Substitutions in a Nanobody Directed at NAD(+) Synthase

The target was NAD(+) synthase: MAFGIDRSQLNDWKQQVSNGQIAFLTHYWIDNRFPNMRTVTKVGCADIEKLQKWCKDHQLNPRYIHFRDRYPHFDLFGVEQLRILREEGLQDHIDRFRIR

The starting nanobody, numbered sequentially rather than by an antibody scheme, was: EVQLVESGGGLVQAGGSLRLFCAASGFDLSLYDVAWLRQAPGKRREWVAYIDIDGDTDYADSVRDRFTISRDNAKNTVSLQMNSLKPEDTAIYFCAAKASLKVPIPSKPDWDIHWGQGTQVTVSS

Predicted structure:
């Protein structure tokens, strides 16, 4: 279950993704397998080849790209989430969601 | 060697139909999820349709009631039946295949998304 974003933030992300930009959306997620609230960063791009190259450039396996809809994306968790948010200069995502 | 080849494109009048094929060689497409995408002149490539290894499908809203994606594992192909074609469907159509997460990782895992070269569809008014 995803939360911690409003409809405007989601629509902005969808617009950036649709424009072929590598776009980042961070939100809270509740997962049955984990008792605590988790965070995830969706990295999306409508240009799947560009997203695949971006994944490889960041040592991420493109096999985990979701391409079942018009918003292809990769879900970042844990240490990779923090590393990539830092590399991309997205300190505001780290601060807002208290990613450690 | 993994290779995807699209075929079945051509020129058709508005209201007509075409069937596109995505044929795989060098790998077993039955273990792959497949998407069709298209790129119209001057526009970005857009997602059109998707089929997974179980035959579950999804469609862009603009094509949902007109296009049908299906797989034929015996022929190692995925196809896109395109009915009630409109001039705005004019584009180069590409298929993309990714090894399904629903199957165990094989001894020679395939980590890439594979693309065909595209097939042109032109719909005249």
């Amino acid at each position: 279950m995803a939360f911690g974003i409003d409809r405007s933030q989601l629509n902005d992300w969808k617009q950036q993704v649709s424009n072929g930009q590598i776009a980042f959306l961070t939100h809270y997620w509740i997962d049955n397998r984990f008792p605590n609230m988790r965070t995830v960063t969706k990295v999306g791009c409508a240009d799947i080849e560009k997203l695949q190259k971006w994944c490889k450039d960041h040592q991420l396996n493109p096999r985990y790209i979701h391409f079942r809809d018009r918003y292809p994306h990769f879900d970042l968790f844990g240490v990779e989430q923090l590393r990539i948010l830092r590399e991309e200069g997205l300190q505001d995502h780290i601060d807002r969601f208290r990613i450690r | 060697e993994v290779q995807l080849v699209e075929s079945g494109g051509g020129l058709v009048q508005a209201g007509g139909s075409l069937r596109l094929f995505c044929a795989a060689s060098g790998f077993d497409l039955s273990l792959y999820d497949v998407a069709w995408l298209r790129q119209a002149p001057g526009k970005r490539r857009e997602w059109v349709a998707y089929i997974d290894i179980d035959g579950d499908t999804d469609y862009a809203d603009s094509v949902r009631d007109r296009f049908t994606i299906s797989r034929d594992n015996a022929k190692n192909t995925v196809s896109l039946q395109m009915n009630s074609l409109k001039p705005e469907d004019t584009a180069i159509y590409f298929c993309a295949a990714k090894a399904s997460l629903k199957v165990p990782i094989p001894s020679k895992p395939d980590w890439d998304i594979h693309w065909g070269q595209g097939t042109q569809v032109t719909v005249s008014s």

All structures and changes in binding described here were predicted, and none was measured.

1. Changing binder Asp56 to Tyr in CDR2 gave a candidate that ranked far below the starting design, which served as the reference. Asp56 had only grazed target Arg68, yet the candidate had no reliable binding pose. So slight a contact did not explain the result, although the negative charge may have complemented the arginine.

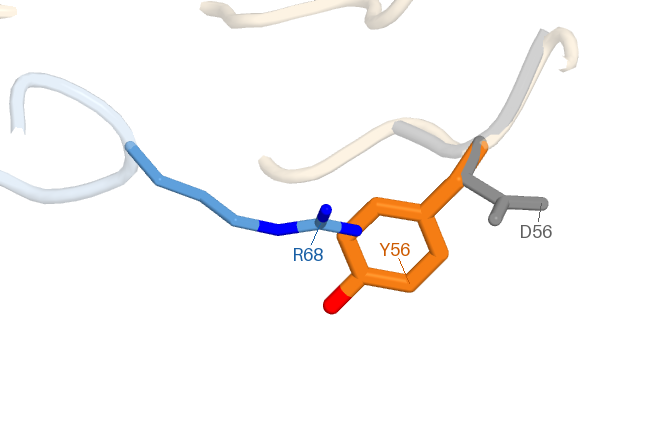
Binder Asp56 to Tyr is overlaid on the reference pose near target Arg68, with the old side chain gray, the new one orange and the target blue. Here and below, any dashes link polar atoms that lie close in one sampled model; the discussion ignores those that don't recur across predictions.

2. The substitution of binder Asp112 to Tyr in CDR3 was expected to reduce affinity greatly. Aspartate had formed a salt bridge with target Lys56, and with tyrosine the complex could not be modelled confidently. A neutral ring cannot supply that charge pairing, which probably accounted for the loss.

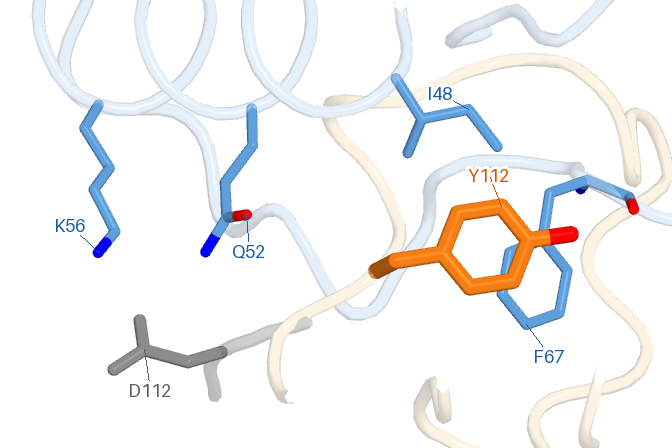
Binder Asp112 to Tyr is overlaid on the reference pose near target Gln52 and Lys56.

3. With binder Ile113 to Ser in CDR3, the candidate underperformed badly in silico. Isoleucine had rested against target Gln52 and Ile65, whereas the serine variant found no dependable placement. A small polar side chain presumably could not replace the nonpolar surface of isoleucine.

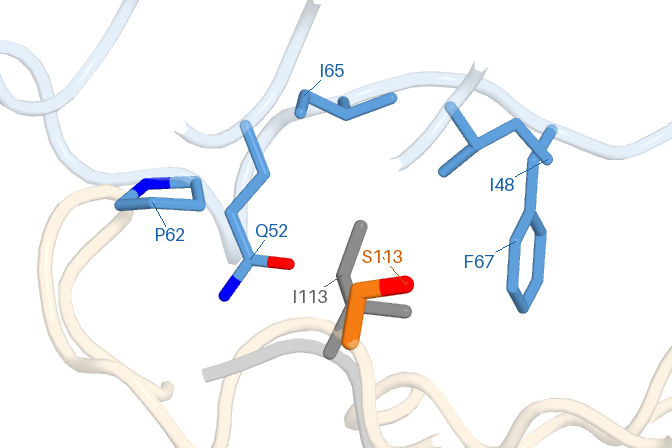
Binder Ile113 to Ser is overlaid on the reference pose near target Ile48, Gln52 and Ile65.

4. A candidate combining binder Thr57 to Asn in CDR2 with Leu101 to Asp and Ile113 to Glu in CDR3 ranked far lower. Thr57 had lain at the edge of target Arg68, Leu101 against target Arg63 and Tyr64, and Ile113 against target Gln52 and Ile65. No convincing complex emerged. Putting charges in place of hydrophobic contacts was a plausible cause, but the individual effects could not be separated. The starting design remained the reference.

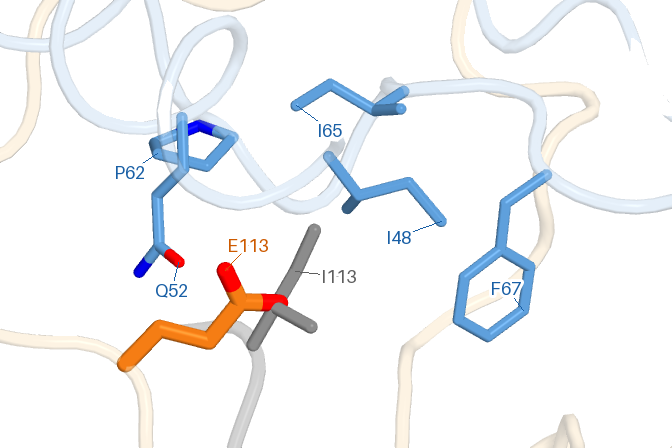
Binder Ile113 to Glu is overlaid on the reference pose near target Ile48, Gln52 and Ile65.

5. Binder Ala99 to Gln in CDR3 was expected to enhance affinity. Alanine had scarcely reached target Arg63, while glutamine packed against it. The longer side chain probably closed a gap, and its neutral amide would be compatible with a charged neighbour. This candidate became the reference.

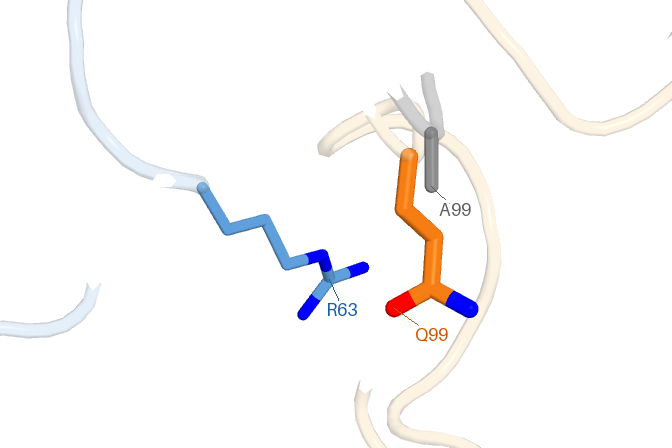
Binder Ala99 to Gln is shown beside target Arg63.

6. Together, binder Leu31 to Asp in CDR1 and Ile105 to Val and Asp112 to Glu in CDR3 outperformed the reference in silico. Position 31 had no persistent target contact before or after, and position 105 lost a marginal one with target Arg63. Glu112 kept the salt bridge to target Lys56 and added a hydrogen bond to target Gln52. The same charge on a longer side chain was a plausible explanation, though no candidate isolated it. All three substitutions were carried forward.

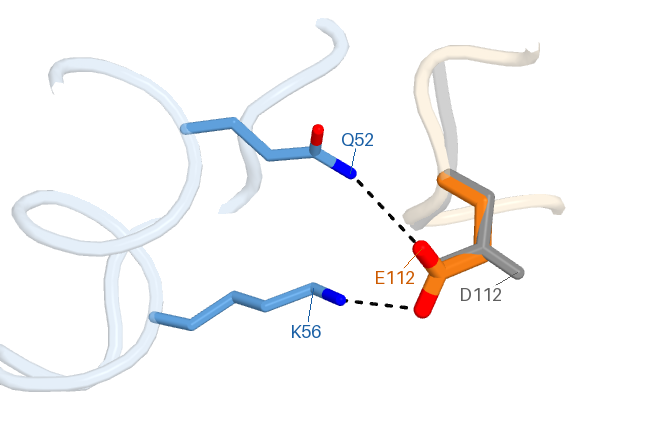
Binder Asp112 to Glu is shown with target Gln52 and Lys56.

7. The change of binder Asp33 to Tyr in CDR1 was expected to hurt considerably. Aspartate had sat against target Phe67, and with tyrosine the pose became uncertain. Although aromatic rings often pair well, this site may have lacked room for another.

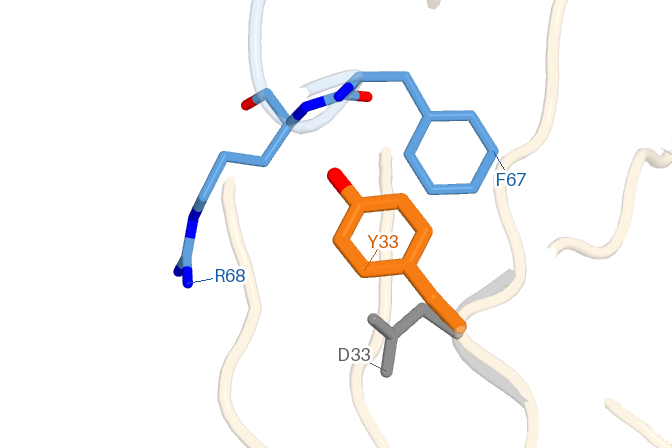
Binder Asp33 to Tyr is overlaid on the reference pose near target Phe67 and Arg68.

8. Binder Tyr50 to Phe and Asp52 to Trp in CDR2, made alongside Pro106 to Asp in CDR3, ranked far below the reference. Tyr50 had packed against target Phe67 and Arg68, Asp52 had brushed that same arginine, and Pro106 had contacted target Arg63. The candidate could not be placed reliably. The missing hydroxyl, the exchange of an acid for a bulky ring, or a loop loosened by losing proline could each have contributed.

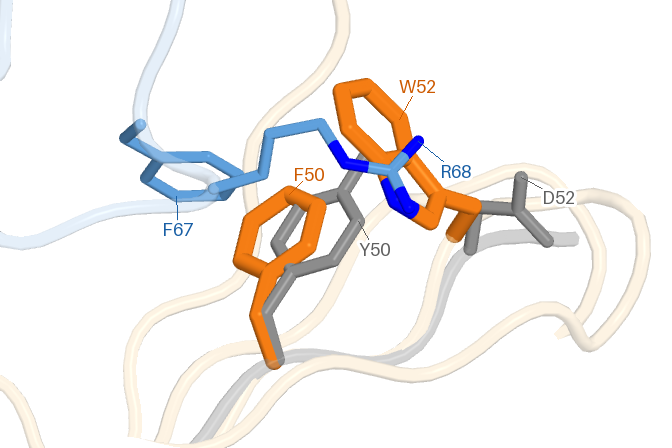
Binder Asp52 to Trp and Tyr50 to Phe are overlaid on the reference pose near target Phe67 and Arg68.

9. On its own, binder Tyr50 to Arg was expected to reduce affinity sharply. The tyrosine's contacts with target Phe67 and Arg68 gave way to an unresolved binding mode. Arginine probably sacrificed aromatic packing while bringing a positive charge close to another.

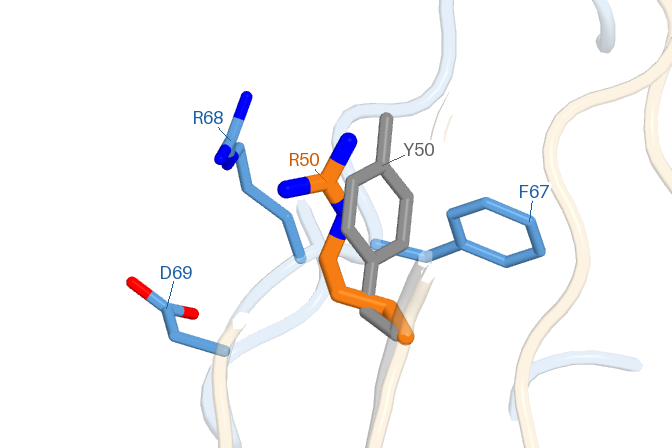
Binder Tyr50 to Arg is overlaid on the reference pose near target Phe67, Arg68 and Asp69.

10. Binder Ile113 to Ser, now made in the updated reference, again underperformed by a wide margin in silico. Here isoleucine had contacted target Ile48 and Gln52, and serine once more left no trustworthy pose. The same result in two backgrounds strengthened the inference that this position needed nonpolar bulk.

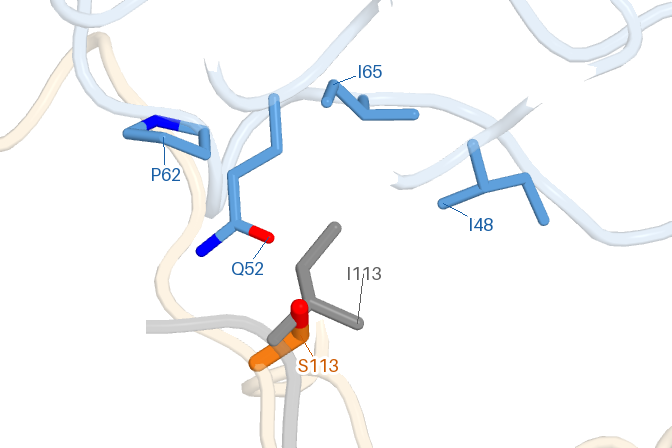
Binder Ile113 to Ser is overlaid on the reference pose near target Ile48 and Gln52.

11. Combining binder Thr57 to Trp and Asp58 to Trp in CDR2 with Asp110 to His in CDR3 was expected to hurt greatly. Asp58 had formed a salt bridge with target Arg68, which Thr57 only skimmed, and Asp110 had lightly touched target Asn61 and Arg63. The new complex was poorly defined. Loss of the salt bridge was a likely contributor, although the other changes confounded that reading.

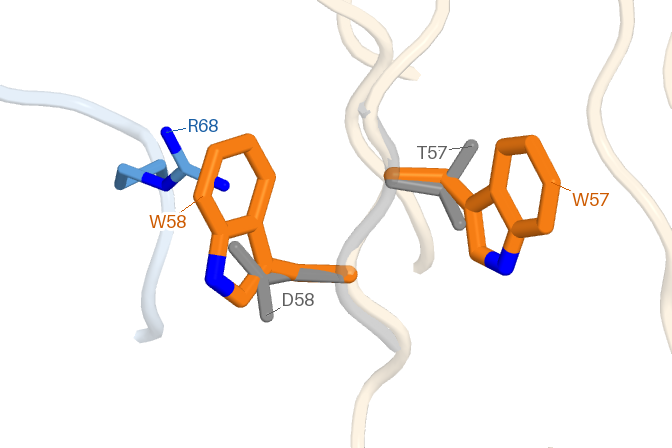
Binder Asp58 to Trp and Thr57 to Trp are overlaid on the reference pose near target Arg68.

12. The candidate bearing binder Asp58 to Gln, with Ala96 to Ile and Trp111 to Thr in CDR3, ranked much lower. In the reference, Asp58 paired with target Arg68, Ala96 just reached target Phe67, and Trp111 covered target Leu60, Asn61 and Pro62. No credible pose remained, perhaps because a charge pair and a broad packing surface were removed together.

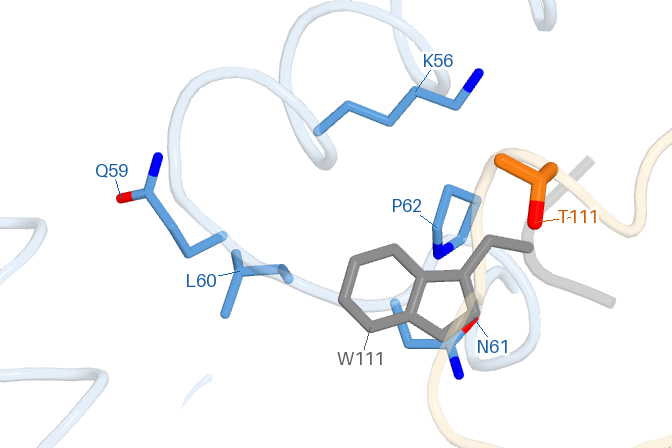
Binder Trp111 to Thr is overlaid on the reference pose near target Leu60, Asn61 and Pro62.

13. For binder Thr57 to Tyr, Leu101 to Asn and Ile113 to Thr, a large reduction in affinity was expected. Thr57 had made only a glancing contact with target Arg68, but Leu101 had leaned on target Arg63 and Tyr64, and Ile113 on target Ile48 and Gln52. The candidate had no well-supported orientation. A polar residue at position 113 again accompanied a loss, although it could not be assigned sole responsibility.

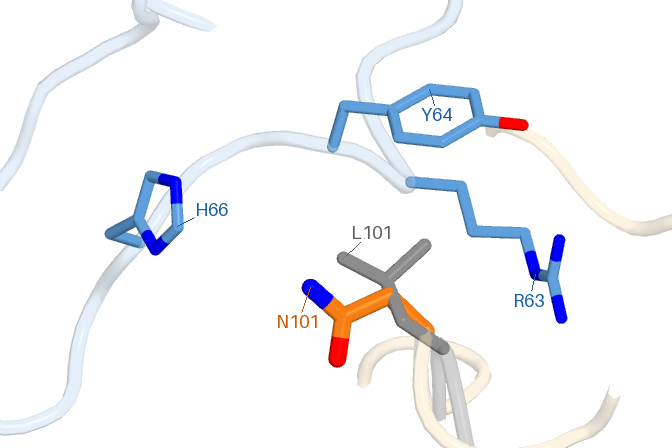
Binder Leu101 to Asn is overlaid on the reference pose near target Arg63, Tyr64 and His66.

14. Binder Val103 to Tyr in CDR3 ranked lower. Both residues made a backbone hydrogen bond to target Arg63, so that contact did not explain the difference. Elsewhere, binder Ile113 gained a backbone hydrogen bond to target Gln52, while packing was lost between binder Leu37 and target Ile48 and between binder Gln99 and target Arg63. The larger ring may have shifted the fit, and the substitution was not retained.

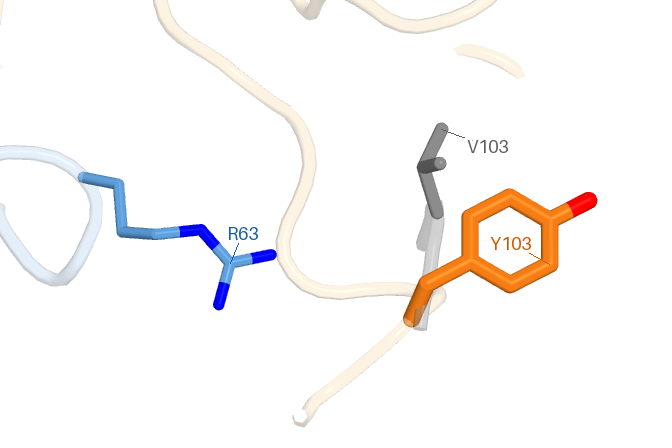
Binder Val103 to Tyr is shown beside target Arg63.

15. Changing binder Trp111 to Ile produced a candidate that underperformed in silico. Tryptophan had spanned target Leu60, Asn61 and Pro62, whereas isoleucine reached only Asn61. Binder Leu37 and Gln99 also lost their respective contacts with target Ile48 and Arg63. Hydrophobicity alone apparently could not replace the breadth of the indole ring, and the reference was unchanged.

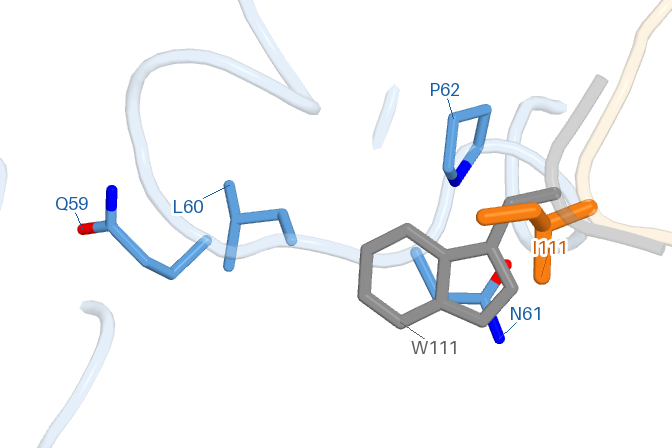
Binder Trp111 to Ile is shown with target Gln59, Leu60, Asn61 and Pro62.

16. The substitution of binder Leu101 to Pro was expected to help. Leucine had contacted target Arg63 and Tyr64, while proline kept only Tyr64, and binder framework residue Leu37 lost its packing against target Ile48. The contacts therefore did not explain the gain. Proline restricts the backbone and may have held CDR3 in a suitable shape. This candidate became the reference.

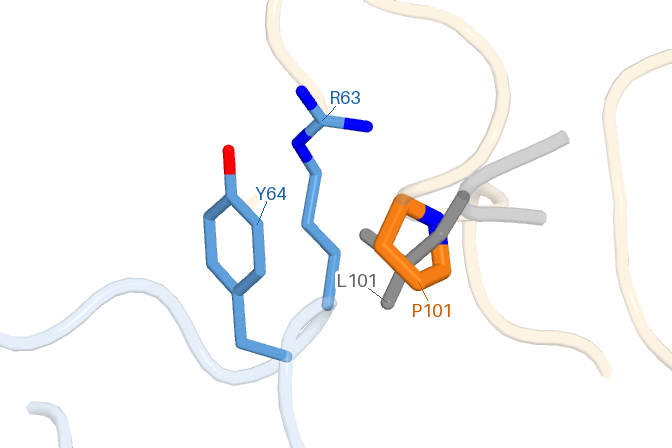
Binder Leu101 to Pro is shown with target Arg63 and Tyr64.

The best design overall was candidate 16, which carried Leu31 to Asp, Ala99 to Gln, Leu101 to Pro, Ile105 to Val and Asp112 to Glu. It ranked far higher than the starting nanobody, and its interface was predicted with confidence.

Its sequence was: EVQLVESGGGLVQAGGSLRLFCAASGFDLSDYDVAWLRQAPGKRREWVAYIDIDGDTDYADSVRDRFTISRDNAKNTVSLQMNSLKPEDTAIYFCAAKQSPKVPVPSKPDWEIHWGQGTQVTVSS

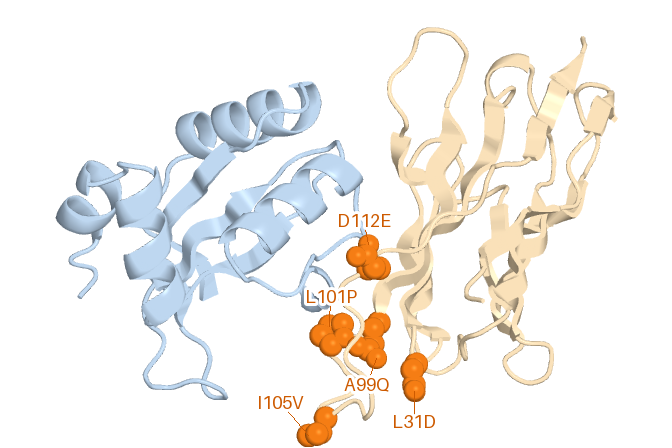
The final complex is shown with the target pale blue, the binder pale orange and the side chains that differ from the start as orange spheres.

Against this target, the predictions favored a binder whose CDR3 fitted closely around target Arg63 and its neighbours. That meant the reach of Gln99, a proline at position 101 against target Tyr64, the broad ring of Trp111 over target Gln59 through Pro62, and nonpolar bulk at Ile113. They also favored acids at binder positions 112 and 58, opposite target Lys56 and Arg68, although position 58 was changed only in combinations. Around target Phe67, compact Asp33 and aromatic Tyr50 were preferred to the alternatives tried.

Other parts of the modelled interface were never varied. Binder Lys98 hydrogen-bonded to the backbone of target Arg63 and Ile65, and framework Trp47 to that of target Phe67, while framework Arg45 and Trp115 engaged target Glu49.

The predictions disfavored tyrosine in place of binder Asp33, Asp56, Val103 or the acid at 112, as well as a positive charge at 50, a smaller side chain at 111 and a polar one at 113.